Fitting a nanobody to a bacterial tyrosine phosphatase

How does a protein grip a surface where oily side chains lie among acids, bases and exposed backbone? Covering the oily groups is favorable, but any polar group buried along with them gives up water and needs a new partner. That was the problem posed by this site on the protein tyrosine phosphatase of Bacteriovorax stolpii, and the binder was a nanobody.

The target sequence, possibly one domain of the protein: MKKVLFVCLGNICRSPAAEGAMVHLIKQKGLEAGFLIDSAGTSGFHEGDDPDHRMIAQAKLRNILLPSKSRPLLKSDFEKFDLIVCMDKSNFSNAKRIAEDEKHAAKLRMMTDYFQNEDLKKRFHEIPDPYYGSKKDFDLVLDLVLDACEGLLKKIHE

The starting nanobody: QVQLVESGGGSVQPGGSLRLSCVVSGYTLILVGKGWFRQVPGKGLEWVSGIPVEDDKTYYADSVKGRFTISQDNAKNTVYLQMNSLKPEDTAMYYCAAMFYDPAYGQGYLYWGKGTQVTVSS

Computed backbone of the complex, before any changes:
Amino acid sequence: MKKVLFVCLGNICRSPAAEGAMVHLIKQKGLEAGFLIDSAGTSGFHEGDDPDHRMIAQAKLRNILLPSKSRPLLKSDFEKFDLIVCMDKSNFSNAKRIAEDEKHAAKLRMMTDYFQNEDLKKRFHEIPDPYYGSKKDFDLVLDLVLDACEGLLKKIHE
Amino acid sequence: QVQLVESGGGSVQPGGSLRLSCVVSGYTLILVGKGWFRQVPGKGLEWVSGIPVEDDKTYYADSVKGRFTISQDNAKNTVYLQMNSLKPEDTAMYYCAAMFYDPAYGQGYLYWGKGTQVTVSS
């Protein structure tokens, strides 16, 4: 069983989208028994909240459910999960401070490292934060995380 | 540059109370949230509590819920943590944290203070 945690700042937009996209993809391939997927935030400002309604709405158009409730990234997550995948460099730096030691910090990854589409690799070095953006920004996040989840699944399924 | 200055730490007996304060200054980005983390030596940071600048909703880690109360004075860019019914396991360095947003790049950032020590012992 592979255990993957997606991390962003608030755990209401980007990391719920990544979680939902990964679960959706795993179900499409009949691989549910092999994976545990979750998400968390480097801050706790939204603990207990549903994902942002705009992210929910855009994910629904793609038949993707966002099952998460916002929660903070915990030290115990570094014991529980095999990979901790961050949306941007700030998330990565802050997650590293929560990790504390090199063994746990070695589980950290950047979401953008898993892009399959060459144009996306060239254009995006972080998954942008859509919170203060428009519908277009939420759609972009979904495009990016869907492509990256395909690449991530290929890498960890083997 | 951005500065977060904590105060109010100290030593107290189990069951006692302390109030932490943090002043946020020197920023040009949009301040969107304030909060507290803590760290026991040799362990990673633990999130404790948070409060958005534009909202009265407060957030707490399960380990402190019911004992700690976060509040803010936005006119002074100050966040407070009232810590009641303190336990030895609350002993830690307490860090103020601030969340900023940069609208030019669509990017959020989390900044940290230098910390204030809280010690709970007999």

Numbering runs sequentially along each chain, without an antibody scheme. All structures and outcomes here were computed, so they are plausible predictions that no experiment has checked.

In the starting model, the nanobody's CDR2 and framework W47 faced the target loop from G44 to D49. CDR3 reached the target's L9, D88, N94 and Y132, while framework L45 and W112 met the helix bearing R97. Each candidate was made from the incumbent, the best design so far, and compared with it. Substitutions always refer to the nanobody.

The first candidate combined V32T, Y59K and G108Y, and was predicted to bind far worse. Previously, V32 in CDR1 had rested on the target's Y132, Y59 in CDR2 had lain along target residues 45 to 47 and hydrogen-bonded to D49, and G108 in CDR3 had hardly made contact. The candidate had no reliable pose, so the cause could not be traced.

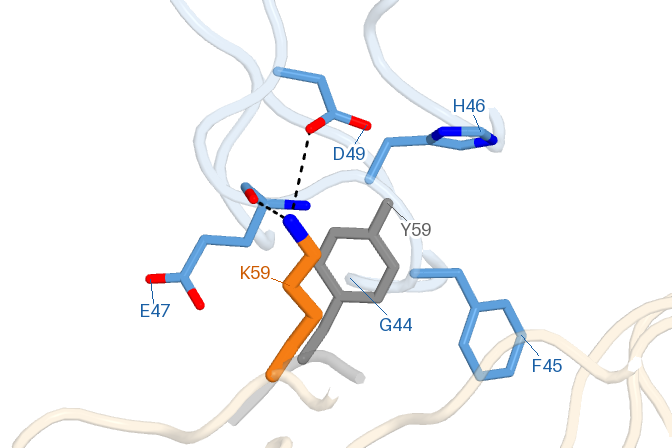
Y59K beside target F45, H46, E47 and D49, with the old side chain gray, the new one orange and the target's residues blue. These views use one predicted model apiece and draw its polar contacts as dashes; the discussion ignores those that don't recur across predictions.

G50Q, Y59M and Y101F together were also far inferior by the score. They added bulk in CDR2 near the target's F45, removed the hydroxyl that bonded to its D49, and took another hydroxyl from the CDR3 ring lying on its Y132. Again the model could not place the nanobody with confidence.

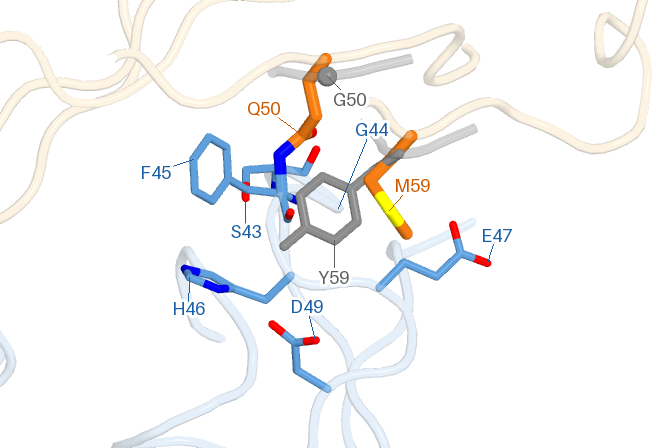
Y59M and G50Q near the target loop containing F45, H46 and D49.

With P52Y, K57R and G106M, the nanobody was expected to be a much stronger binder. In CDR2, proline had only grazed the target's F45, whereas tyrosine packed against F45 and H46 and hydrogen-bonded to H46. In CDR3, M106 settled against the target's P128 and D137 and formed a backbone-to-backbone hydrogen bond with D129. Arginine at 57 gave up the lysine's salt bridge to target D49. Covering more surface at two places probably outweighed that loss, though no single substitution could be credited. This candidate became the incumbent.

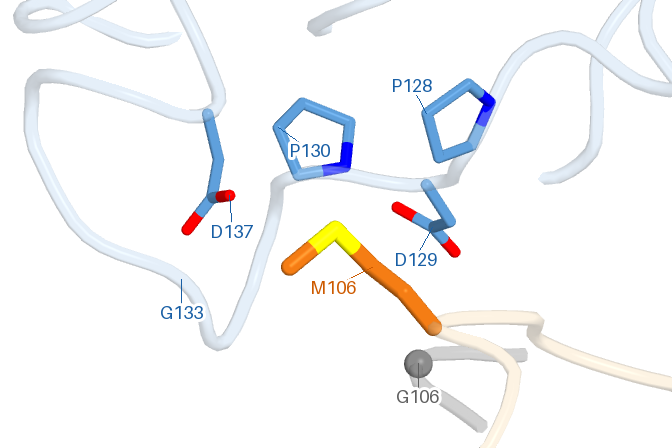
G106M with target P128, D129 and D137.

Y109W, in CDR3, was predicted to bind worse. Both rings packed against the target's S90, so the larger one found no new partner. The nanobody's Y101 even gained a hydrogen bond to the backbone of target D129, and the contacts left the decline unexplained.

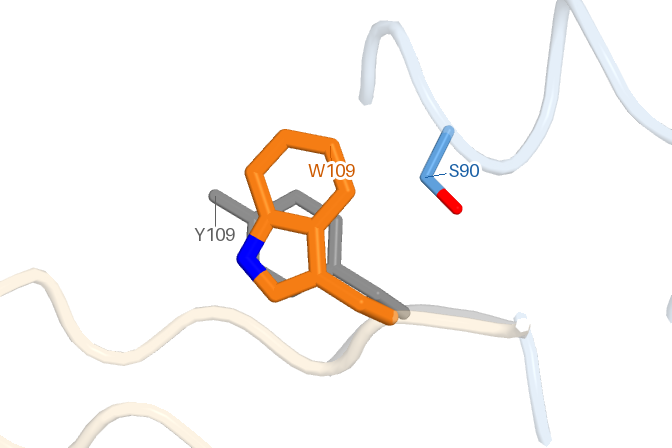
Y109W next to target S90.

Y101E gave what was expected to be a far weaker binder. Tyrosine had packed on the target's Y132, and with glutamate no dependable pose remained. A likely reason was that an aromatic contact had been traded for a negative charge close to the target's acidic D129.

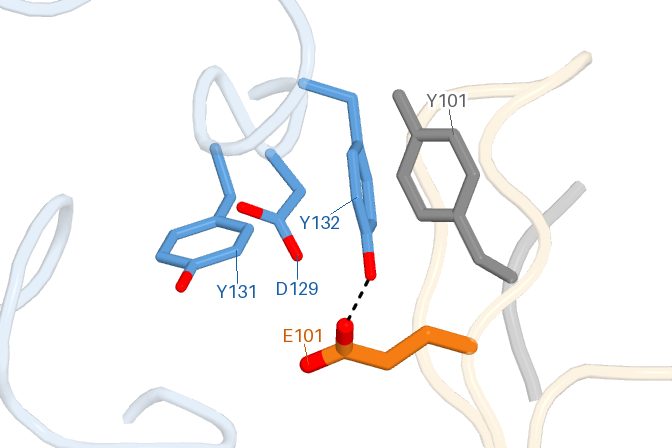
Y101E with target D129, Y131 and Y132.

Y59K, now on its own, was about level by the score. Tyrosine had packed on the target's F45, H46 and D49 and hydrogen-bonded to D49, while lysine made a salt bridge to the same aspartate. The charge pair apparently made up for the ring. Lysine was therefore tolerated here, at least in this background, but the incumbent stayed.

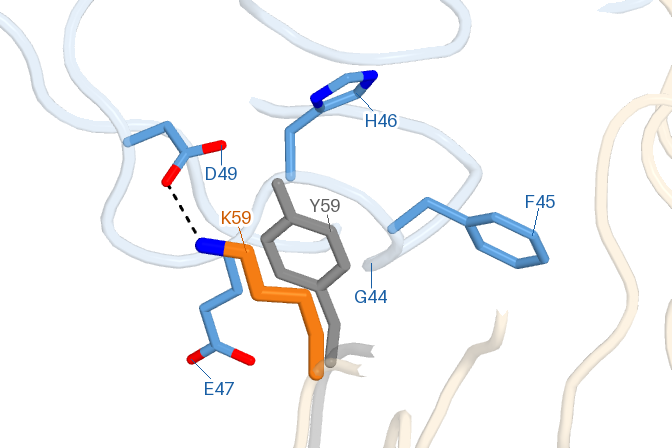
Y59K facing target F45, H46 and D49.

The candidate carrying Y52E was inferior by the score. Tyrosine's packing and hydrogen bond shrank to a faint touch on the target's H46, and the nanobody's Y59 lost its bond to target D49. A carboxylate is costly to pull out of water, and it was probably a poor cover for the target's F45.

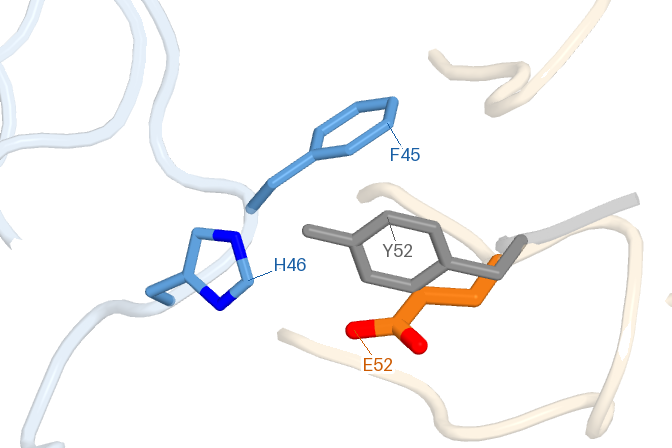
Y52E beside target F45 and H46.

I51L, in CDR2, left predicted binding essentially unchanged. Either isomer merely brushed the target's F45, and a few CDR3 contacts shifted without net effect. The incumbent was kept.

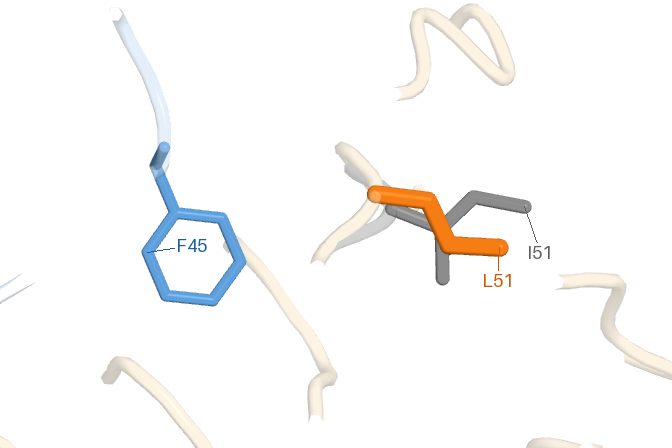
I51L near target F45.

G33F, in CDR1, was expected to make a weaker binder. Glycine had scarcely reached the target's F45, and the new ring did pack against it. However, the nanobody's M99 lost its own contact with F45, Y59 lost its bond to target D49, and Y109 left target S90. The ring seemed to displace existing contacts, a reminder to judge a new contact by what it costs the neighbors.

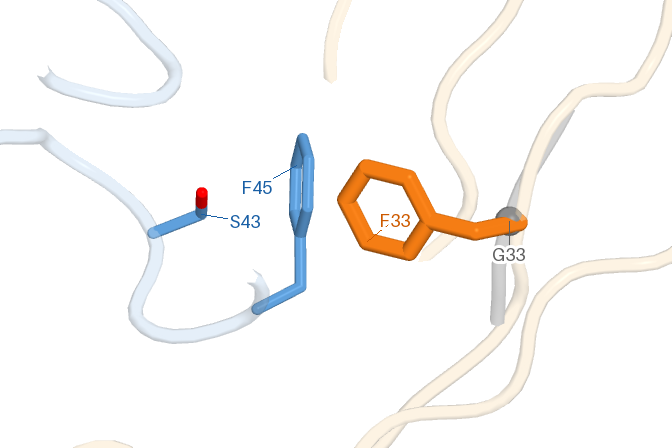
G33F with target S43 and F45.

Combining G33R, Y109G and L110I produced a candidate predicted to bind much worse, with no trustworthy pose. In the incumbent, L110 in CDR3 had nestled among the target's L9, T42, S43 and N94, and Y109 had covered S90. Crowding at 33, a lost ring at 109 or altered branching at 110 could each have contributed.

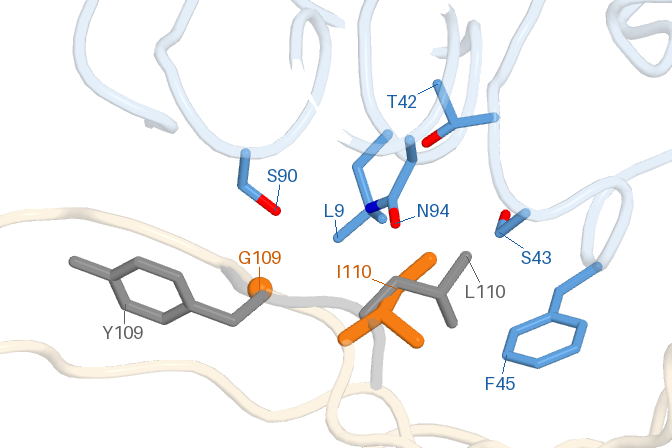
L110I and Y109G among target L9, S43, S90 and N94.

Y52L was far superior by the score. Leucine kept the packing against the target's F45 but dropped tyrosine's contacts with H46, hydrogen bond included. The nanobody's Y101 gained the bond to target D129, but that had also appeared in candidates that did not improve, so the contacts did not explain so large a gain. One inference fitted all four residues seen at 52: the position favored a nonpolar group that reached F45 without excess bulk. Proline fell short, glutamate was charged, and tyrosine was perhaps larger than needed. This candidate became the incumbent.

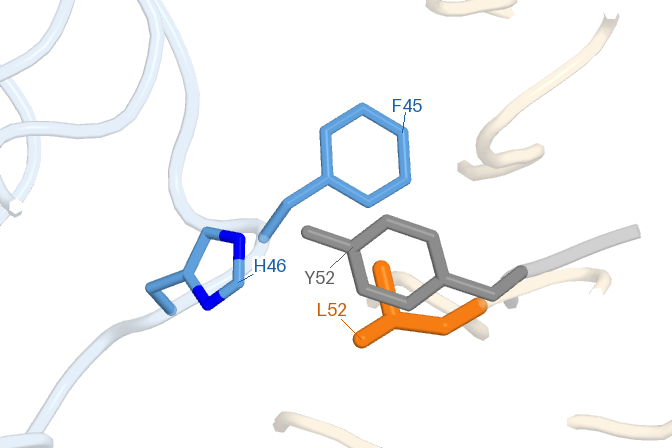
Y52L against target F45 and H46.

R57P, Y109F and L110F together were expected to give a much weaker binder. Proline removed the arginine's marginal contact with the target's D49, F109 almost left target S90, and F110 kept L9 and S43 but exchanged N94 for F45. The nanobody's Y59 also stopped packing on D49. Contacts had thinned in both loops, and the blame could not be divided.

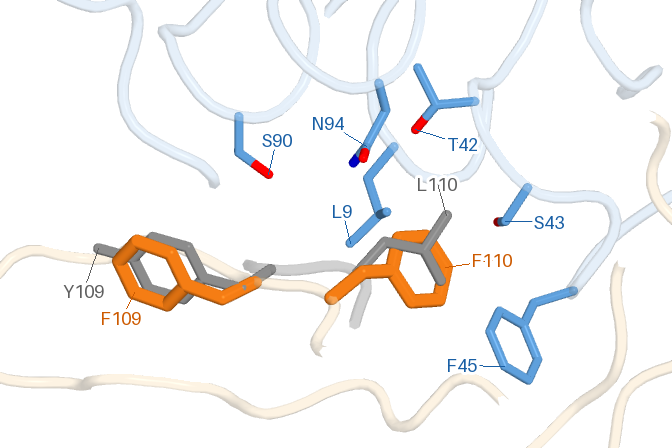
L110F and Y109F with target L9, S43, F45, S90 and N94.

A candidate with Y59F, A97G and L110F was likewise predicted to bind far worse. F59 still lay on the target's loop but had no hydroxyl for D49, and F110 only skimmed the surface where leucine had packed. Position 97 in CDR3 made no lasting contact either way. The nanobody's W47 lost its hold on target G44 and F45, Q107 left target D88, and D62 came near the like-charged target E47. Phenylalanine at 110 had now featured in two large declines, though never alone.

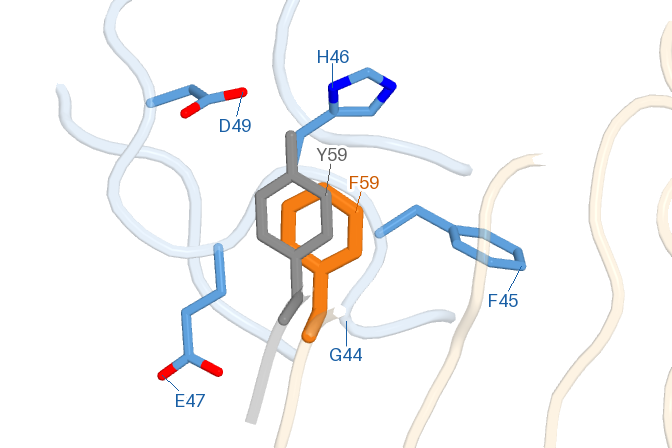
Y59F along target G44, F45, H46 and D49.

G33Y, M106Y and Q107H were, as a group, far inferior by the score. They put rings where the incumbent had a glycine near the target's F45, a methionine on its D137 and a glutamine on its D88. No convincing pose emerged. Crowding was a plausible cause, in keeping with the other large residues tried at 33.

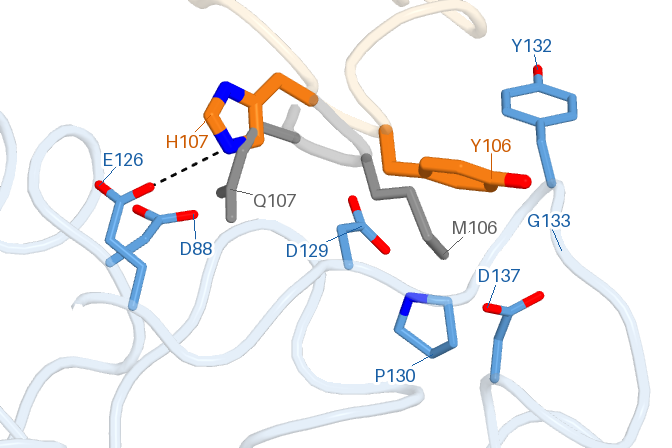
M106Y and Q107H near target D88, D129 and D137.

M99I, in CDR3, was predicted to bind about as well as the incumbent, which was retained. Isoleucine packed on the target's L9 and F45 just as methionine had, although the nanobody's Y109 slipped off target S90. Nonpolar character seemed to matter more at 99 than exact shape.

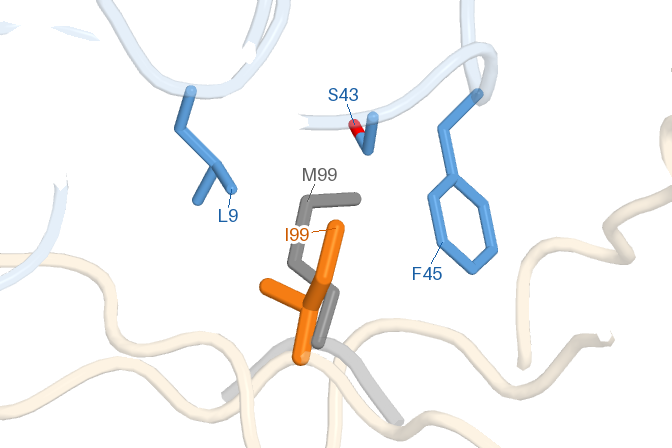
M99I with target L9 and F45.

K34R, M106G and Q107N made for what was expected to be a far weaker binder. Either basic residue at 34, in CDR1, only grazed the target's F45. Glycine at 106 kept the backbone bond to target D129 but lost the packing on D137, and the shorter N107 no longer lay on D88. The nanobody's W47 also lost its bond to target G44, and a few gains elsewhere did not compensate. This suggested that the CDR3 side chains mattered beyond the backbone bond, though their effects were not separated.

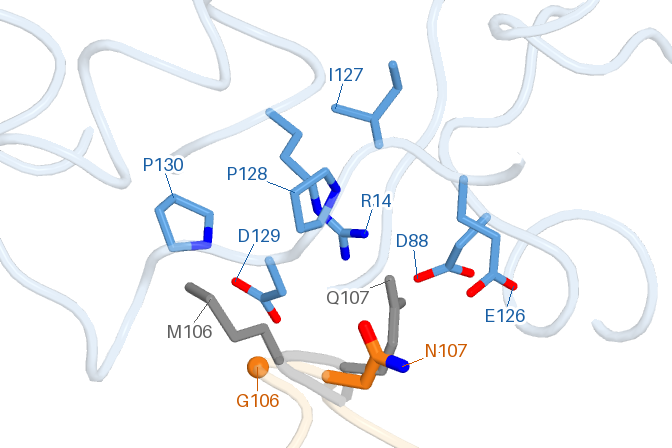
Q107N and M106G with target D88, E126, P128 and D129.

The best design overall was the Y52L candidate, which differed from the start by P52L, K57R and G106M. It was predicted to bind far better than the starting nanobody, with a confidently modelled interface.

Its sequence: QVQLVESGGGSVQPGGSLRLSCVVSGYTLILVGKGWFRQVPGKGLEWVSGILVEDDRTYYADSVKGRFTISQDNAKNTVYLQMNSLKPEDTAMYYCAAMFYDPAYMQGYLYWGKGTQVTVSS

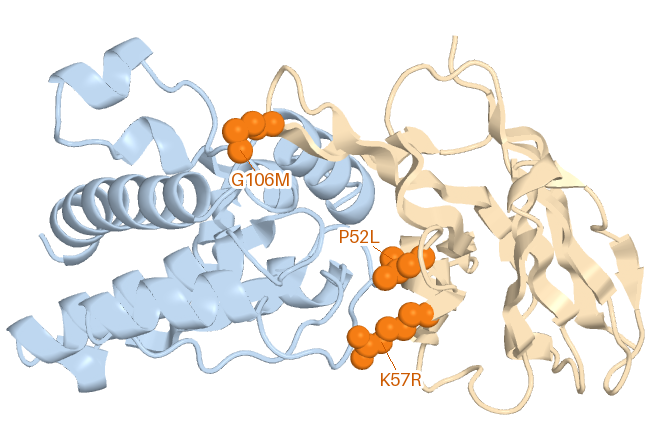
The whole final complex, with the target pale blue, the binder pale orange and the side chains that differ from the start as orange spheres.

So what did this target want? The predictions favored nonpolar cover for its F45 and L9, from leucine at nanobody position 52, methionine or isoleucine at 99, and leucine at 110. Position 59 did best with a partner for the target's D49, either tyrosine or, in the one background where it was tried alone, lysine. Tyrosine suited 101, against the target's Y132, and 109, against its S90. Methionine at 106 and glutamine at 107 reached the target's D137 and D88, although their support came only from combined substitutions. Framework W47 and W112, never varied, added packing and hydrogen bonds to the target's G44 and N94.

The predictions argued against glutamate at 52 or 101, a bulky residue at 33, tryptophan at 109 and, less certainly, phenylalanine at 110. Overall, they favored side chains sized to cover the target's oily patches while leaving neighboring contacts in place.